# Mutating a minibinder against an Ekhidna receiver domain

The target was a response regulator receiver domain-containing protein from Ekhidna, and the binder a helical protein of 68 residues. Every structure here, like every gain, loss or neutral effect, was computed rather than measured.

Target sequence: MLIDDDDIVNSINSVIIKHAKFADEVDTINNVPNALEFLNEAKSKGNSPDVIFLDLNMPGLDGWDFMDEYEKLEIKESSKVVMLTSSISSKDEERAASSNYITAFISKPLSPELLESIYESHLA

Starting binder: SFIRDVLDLPASMIRRNPAWKRFVRGMVADLKEIIRARKASGDDSDYNQYTIRTLEQFIRDLEEILAQ

Predicted complex (target, then binder):
């Protein structure tokens, strides 16, 4: 599952993930309310995503707003959350490290090498 | 600047590695399918048209790299 407000970024990242063979199917969502709704529906069908790639820097409700609501859900441990940022700040890195529900905090762009590193370090 | 970051993923690496060329060709094929679906969706919004044009330009840039 990809959560990013930019449909261009979602389109590009979805094909990178697919062609790196990181996942067979990629769902893209471009806002926080729809992402939370998608997760609630997926839970009711037993189809929770294995991995959530979450853009930190979204206008309006951002990646931290998503995490605040995600941590209230019964499914908050069903998926591995990987946060993405254009630039790693020490404040955001510290906040991510203090969360029990954030698997990784990484800088963009996605690449096959980065996806392999994430898989080996956090998902295997 | 995400598009620039992906394009800065290195023309030099793509030129030197046949596995990377196959990866980029596969990306281009799938991006073309995404564009076709967006054109067929009936969404005539400025945002959808902008998304299509930007993805088409990204494809052209990738195809230029592959041709080198």
């Amino acid at each position: 599952m990809l959560i990013d407000d930019d449909d261009i970024v979602n389109s590009i990242n979805s094909v990178i993930i697919k062609h790196a063979k990181f996942a067979d199917e990629v769902d893209t969502i471009n806002n926080v309310p729809n992402a939370l709704e998608f997760l609630n529906e997926a839970k009711s069908k037993g189809n929770s995503p294995d991995v959530i790639f979450l853009d930190l820097n979204m206008p309006g409700l951002d990646g931290w707003d998503f995490m605040d609501e995600y941590e209230k859900l019964e499914i908050k441990e069903s998926s591995k959350v990987v946060m993405l940022t254009s630039s790693i700040s020490s404040k955001d890195e510290e906040r991510a490290a203090s969360s029990n529900y954030i698997t990784a905090f990484i800088s963009k762009p996605l690449s096959p090498e980065l996806l392999e590193s994430i898989y080996e370090s956090h998902l295997a | 600047s995400f598009i620039r970051d992906v394009l800065d993923l290195p023309a030099s690496m793509i030129r030197r590695n046949p596995a990377w060329k196959r990866f980029v060709r596969g990306m281009v094929a799938d991006l073309k399918e995404i564009i076709r679906a967006r054109k067929a969706s009936g969404d005539d919004s400025d945002y959808n048209q902008y998304t299509i044009r930007t993805l088409e330009q990204f494809i052209r840039d990738l195809e230029e790299i592959l041709a080198q």

The binder lay along a target helix. Its second helix set F23, M27, L31 and I34 against the stretch from target S11 to A20, with polar contacts from binder D30 to target H19 and binder R38 to target D7. Its third helix surrounded target I8 and reached D7 through binder Y47.

Each trial mutated the reference, the best design up to that point.

## Trial 1: D30K/Y47F

D30K/Y47F gave what was probably a worse binder. Binder D30 had hydrogen-bonded to target H19, and Y47 to the backbone of target D7. The mutations reversed a charge and removed a hydroxyl, plausibly disrupting both bonds, but no reliable pose emerged.

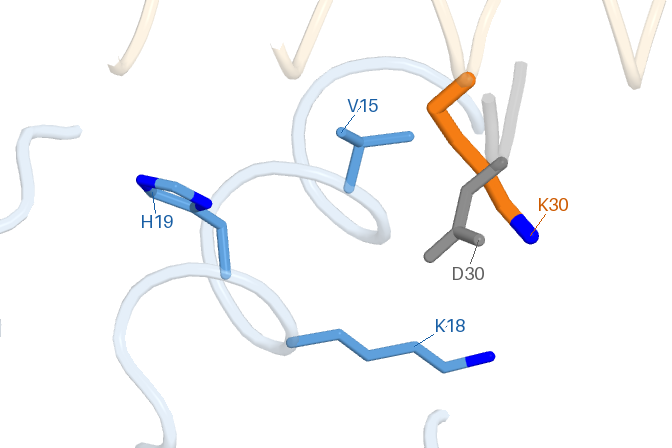
D30K near target V15, K18 and H19, with the old side chain gray, the new one orange and target residues blue. Each close-up shows one of several predicted models, with close polar atoms joined by dashes; some don't hold up in repeat predictions, and the text doesn't count them.

## Trial 2: F23T/F58W

As a result of F23T/F58W, predicted affinity fell. Binder F23 had covered target I16, H19, A20 and P112, while F58 rested on target I12. Threonine may have been too short or tryptophan too bulky; the placement was too uncertain to tell.

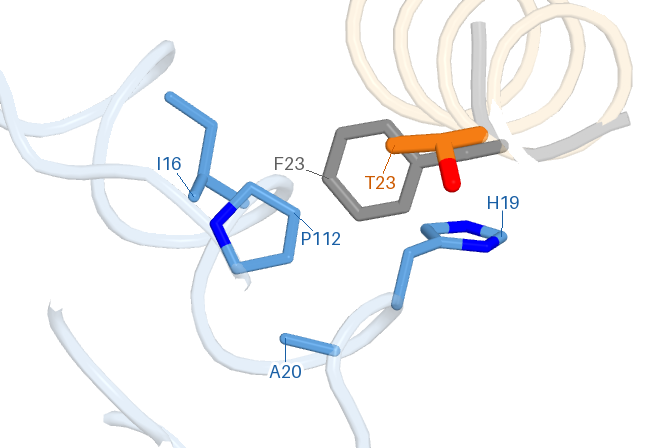
F23T laid onto the earlier pose, with target I16, H19, A20 and P112.

## Trial 3: I3V/E64A

I3V/E64A strengthened predicted binding and became the reference. In the first helix, the shorter V3 gave up isoleucine's contact with target I8, while position 64 had no lasting target contact before or after. The contacts did not explain the gain.

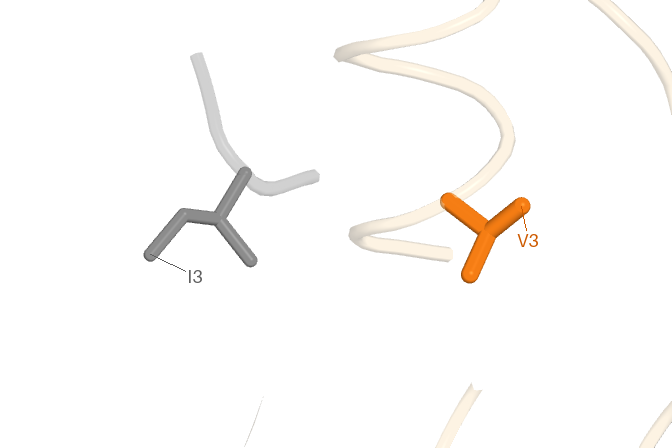
I3V, with the old binder laid onto the new pose and no target residue close enough to draw.

## Trial 4: L7E/L31I

With L7E/L31I in place, the binder was predicted to underperform the reference by far. The leucines had lain against target I16 and V15, respectively. A charge beside a nonpolar residue and a β-branched side chain in a helix were both possible liabilities, though the pose was unresolved.

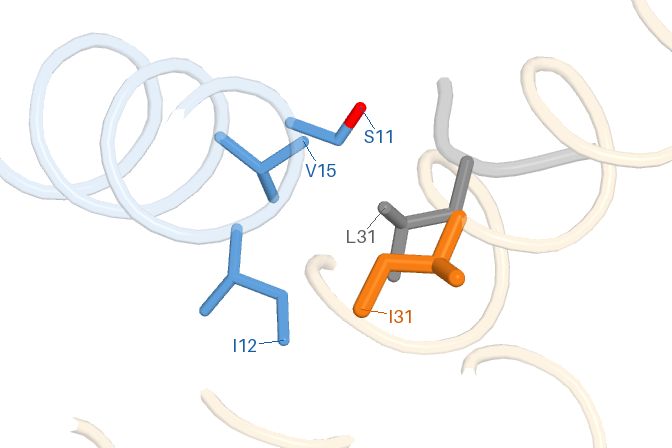
L31I with target S11, I12 and V15.

## Trial 5: D5S/L31M

D5S/L31M probably made a much worse binder. Binder D5 had only grazed target P109, whereas L31 sat against target V15. Flexible methionine may have fitted less snugly, but without a dependable pose neither mutation could be singled out.

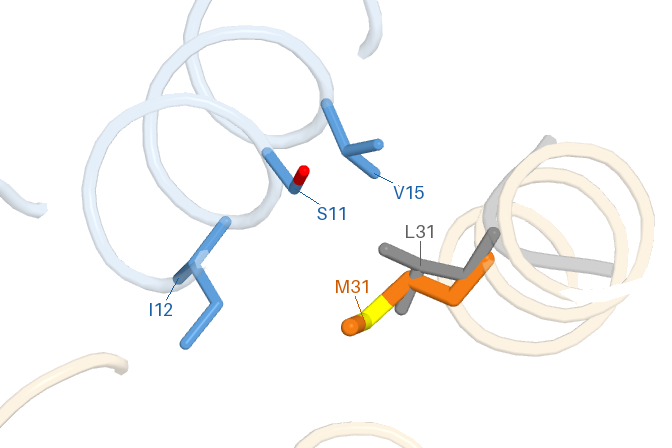
L31M with target S11, I12 and V15.

## Trial 6: D5N/V6A

D5N/V6A led to a loss of predicted affinity. Binder N5 still brushed target P109, and A6 kept valine's light contacts with target I12, I16 and P109 but not L110. Binder L7 also left target I16, suggesting a looser first helix.

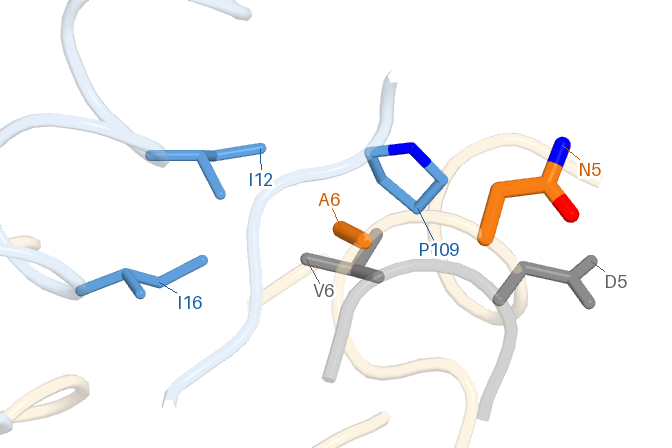
V6A and D5N with target I12, I16 and P109.

## Trial 7: N17D/F23M

N17D/F23M greatly strengthened predicted binding and became the reference. Binder position 17, in a loop, stayed off the interface. M23 kept phenylalanine's contacts with target H19 and P112 but released I16 and A20.

Elsewhere, binder S1 gained hydrogen bonds to target D4 and the backbone of N57, and binder V3 met target D6, although binder L7, W20 and D30 lost some packing. Methionine may have let the binder settle differently, but its effect was not separated from that of N17D.

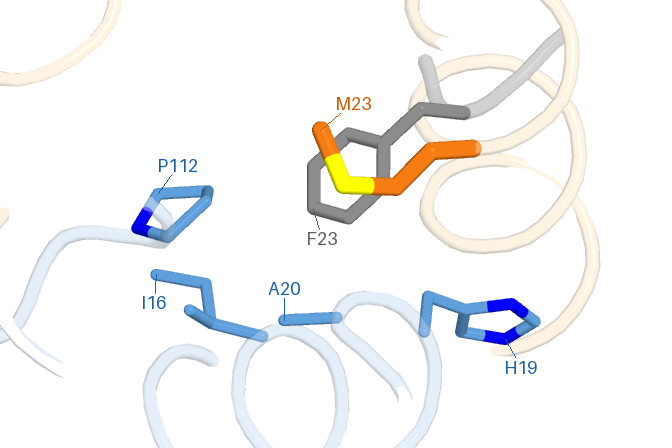
F23M with target I16, H19, A20 and P112.

## Trial 8: L31F/T51I

Carrying L31F/T51I, the binder fell far below the reference in predicted binding. F31 reached target I12 as well as V15, and I51 kept threonine's contact with target I8. However, binder V3 lost target D6 and V9, and binder I34 lost target S11. The larger ring may have displaced its neighbors.

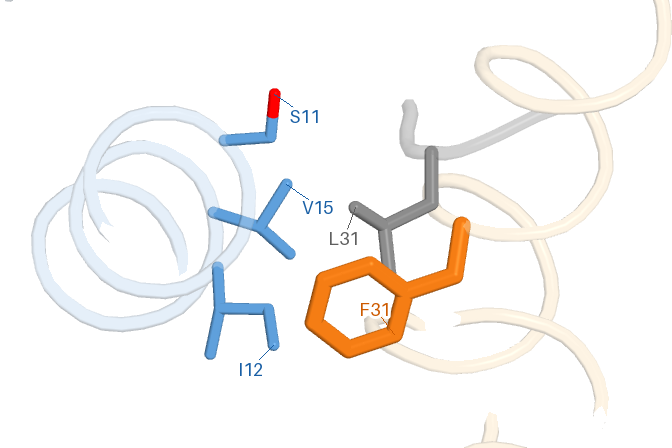
L31F with target S11, I12 and V15.

## Trial 9: V3R/D30W

V3R/D30W was probably a much worse binder, and could not be placed reliably. Binder V3 had nestled against target D6, I8 and V9, while D30 now paired with target K18 as well as H19. Both replacements were bulky, and tryptophan could not supply that salt bridge.

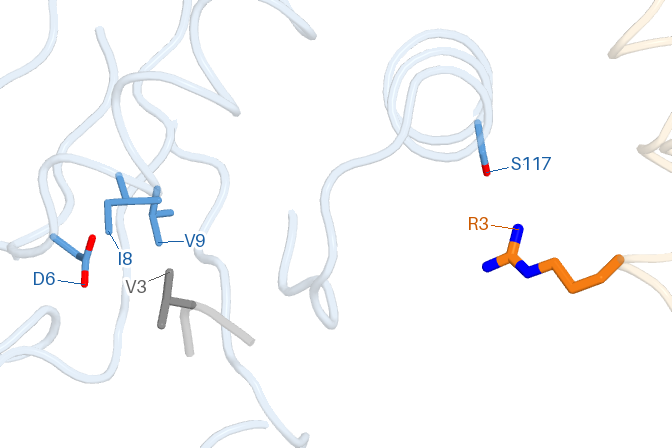
V3R laid onto the earlier pose, with target D6, I8, V9 and S117.

## Trial 10: I35V/T51I

After I35V/T51I, predicted affinity was about the same, and the reference was retained. Binder position 35 remained off the interface, and I51 still touched target I8. Binder Y47 exchanged a hydrogen bond to the backbone of target D7 for one to its side chain. This apparent tolerance of T51I pointed to L31F as the likelier problem in trial 8.

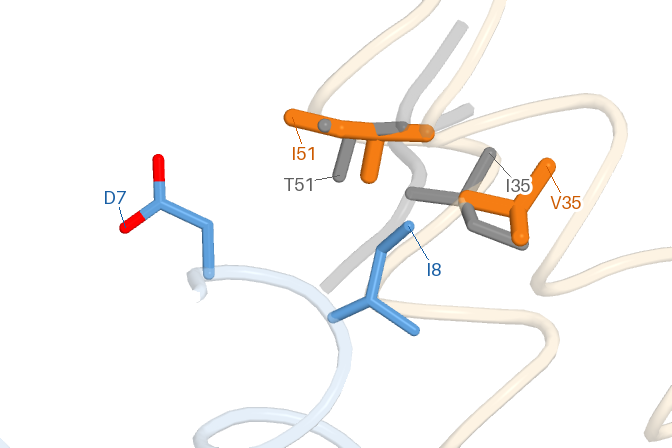
T51I and I35V with target D7 and I8.

## Trial 11: S1A/L31T

S1A/L31T sharply weakened predicted binding. Binder A1 kept its backbone bonds and touched target V9 but, lacking a hydroxyl, lost the bond to target D4. The smaller, polar T31 scarcely reached target V15, and binder D30 lost its salt bridge to target K18. Either mutation could have contributed.

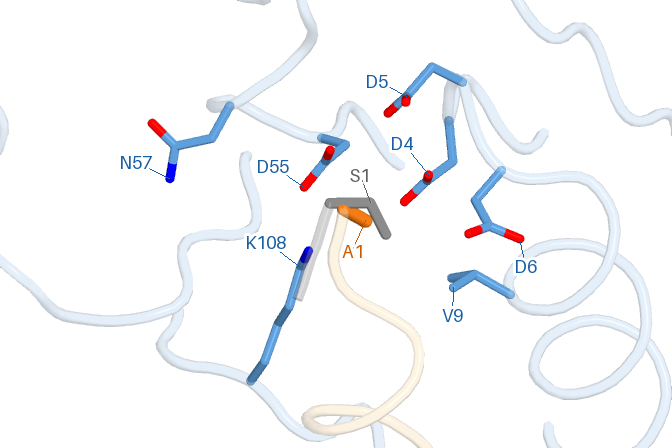
S1A with target D4, D5, D6, V9, D55, N57 and K108.

## Trial 12: D30N/Y47H

With D30N/Y47H, the binder was expected to trail the reference badly, and its pose was uncertain. Asparagine lacked the charge that had paired with target K18, while histidine may have been too short to reach the backbone of target D7.

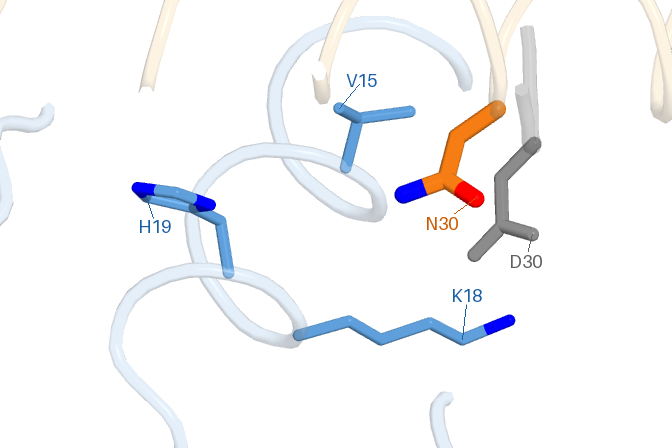
D30N with target V15, K18 and H19.

## Trial 13: I34F/Y47E

I34F/Y47E probably yielded a much worse binder, with no trustworthy pose. Binder I34 had rested on target S11, where a ring might crowd the helix. Glutamate replaced the tyrosine beside target D7, possibly bringing like charges together.

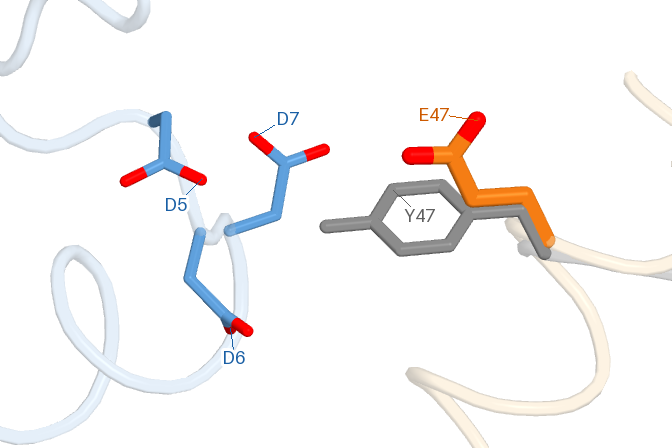
Y47E laid onto the earlier pose, with target D5, D6 and D7.

## Trial 14: L7M/D30T

As a result of L7M/D30T, predicted affinity dropped steeply and the pose became unclear. Binder L7 had only skimmed target I8 and I12, so losing the aspartate that engaged target K18 and H19 seemed the likelier cause.

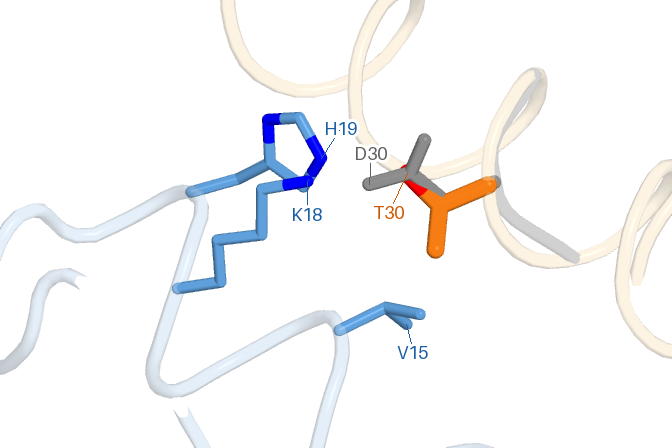
D30T laid onto the earlier pose, with target V15, K18 and H19.

## Trial 15: S1K/T51V

S1K/T51V weakened predicted binding. Binder V51 kept target I8 and added D7, but K1 lost all of serine's hydrogen bonds, to target D4, D5, D55 and N57. Despite its complementary charge, lysine may have been too long for this acidic site.

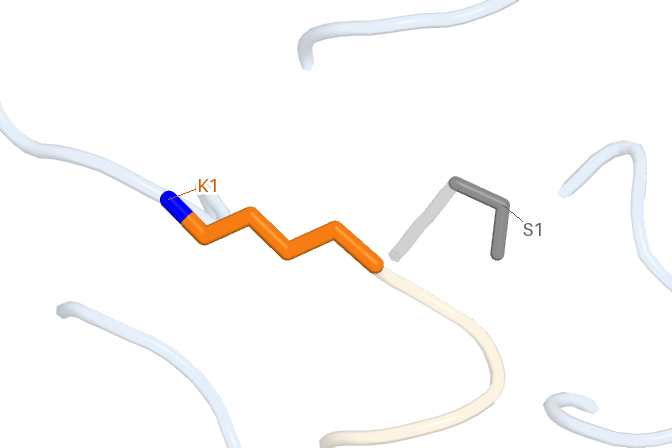
S1K, with the old binder laid onto the new pose and no target residue close enough to draw.

## Trial 16: L7F/D30Q

With L7F/D30Q in place, the modelled binder greatly underperformed the reference. F7 lost leucine's light target contacts. Q30 touched target V15 and still hydrogen-bonded to H19, but made no salt bridge with K18. This suggested that the charge mattered, although binder V3 also lost target D6 and V9.

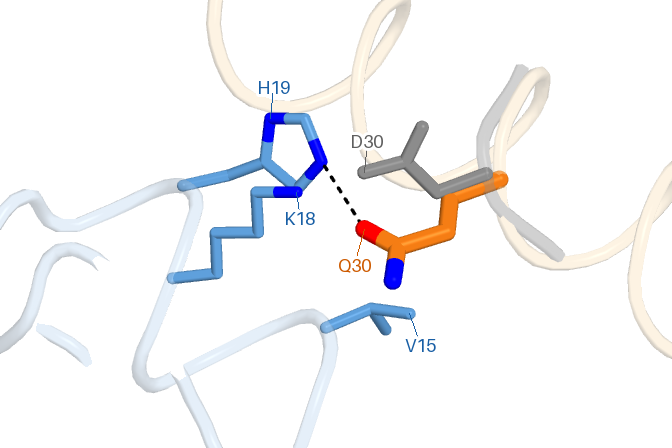
D30Q with target V15, K18 and H19.

## Trial 17: L9S/L31M

L9S/L31M was probably a much worse binder. Binder S9 lost leucine's contact with target S111, while M31 spread from target V15 to S11 and I12. Binder S1 lost its bonds to target D4 and N57, so broader packing may have come at the expense of the N-terminal fit.

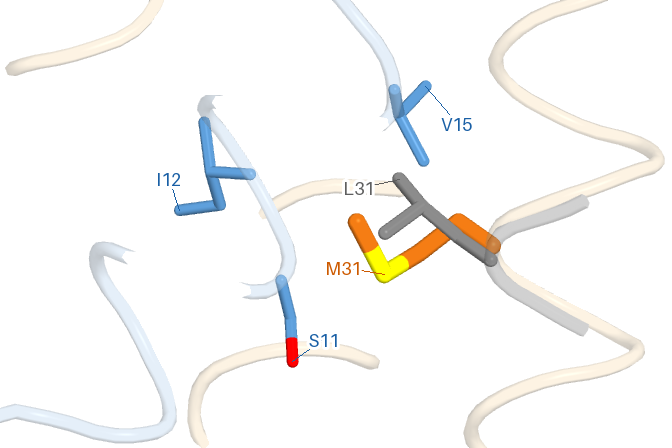
L31M with target S11, I12 and V15.

## Trial 18: T51I/F58M

T51I/F58M brought a large loss of predicted affinity and no reliable pose. These third-helix positions had contacted target I8 and I12, respectively. Since T51I appeared tolerated in trial 10, removing the aromatic ring from target I12 was the more plausible cause.

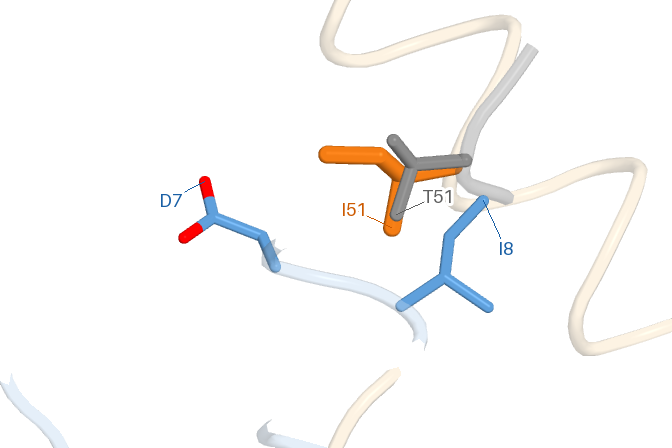
T51I with target D7 and I8.

## The final design

The best design came from trial 7 and carried I3V/N17D/F23M/E64A. It was predicted to bind far better than the starting design, with a confidently modelled interface.

Final binder: SFVRDVLDLPASMIRRDPAWKRMVRGMVADLKEIIRARKASGDDSDYNQYTIRTLEQFIRDLEAILAQ

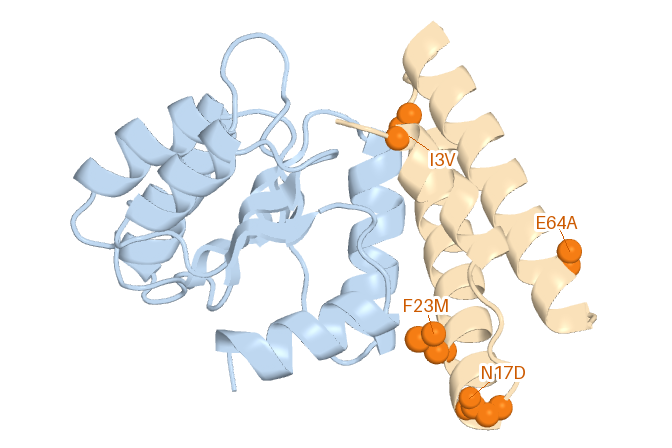
The final complex, with the target pale blue, the binder pale orange and side chains that differ from the start as orange spheres.

## What this target wants

The predictions favored nonpolar packing along the target helix: binder L31 on target V15, F58 on target I12, and the third helix around target I8. Methionine suited binder position 23, near target H19 and P112, and position 51 appeared to accept threonine or isoleucine.

Around this core they favored specific polar partners: a small hydroxyl side chain at binder position 1 for target D4, aspartate at 30 for target K18 and H19, and tyrosine at 47 for target D7. Binder R38 also paired with target D7 but was never varied.

Because mutations came in pairs, individual preferences remain inferences. Still, every variant replacing binder S1, D30, L31, Y47 or F58 was predicted to bind worse. The predictions argue against removing the charge at 30, reshaping the leucine at 31, or adding contacts that cost the binder its N-terminal fit.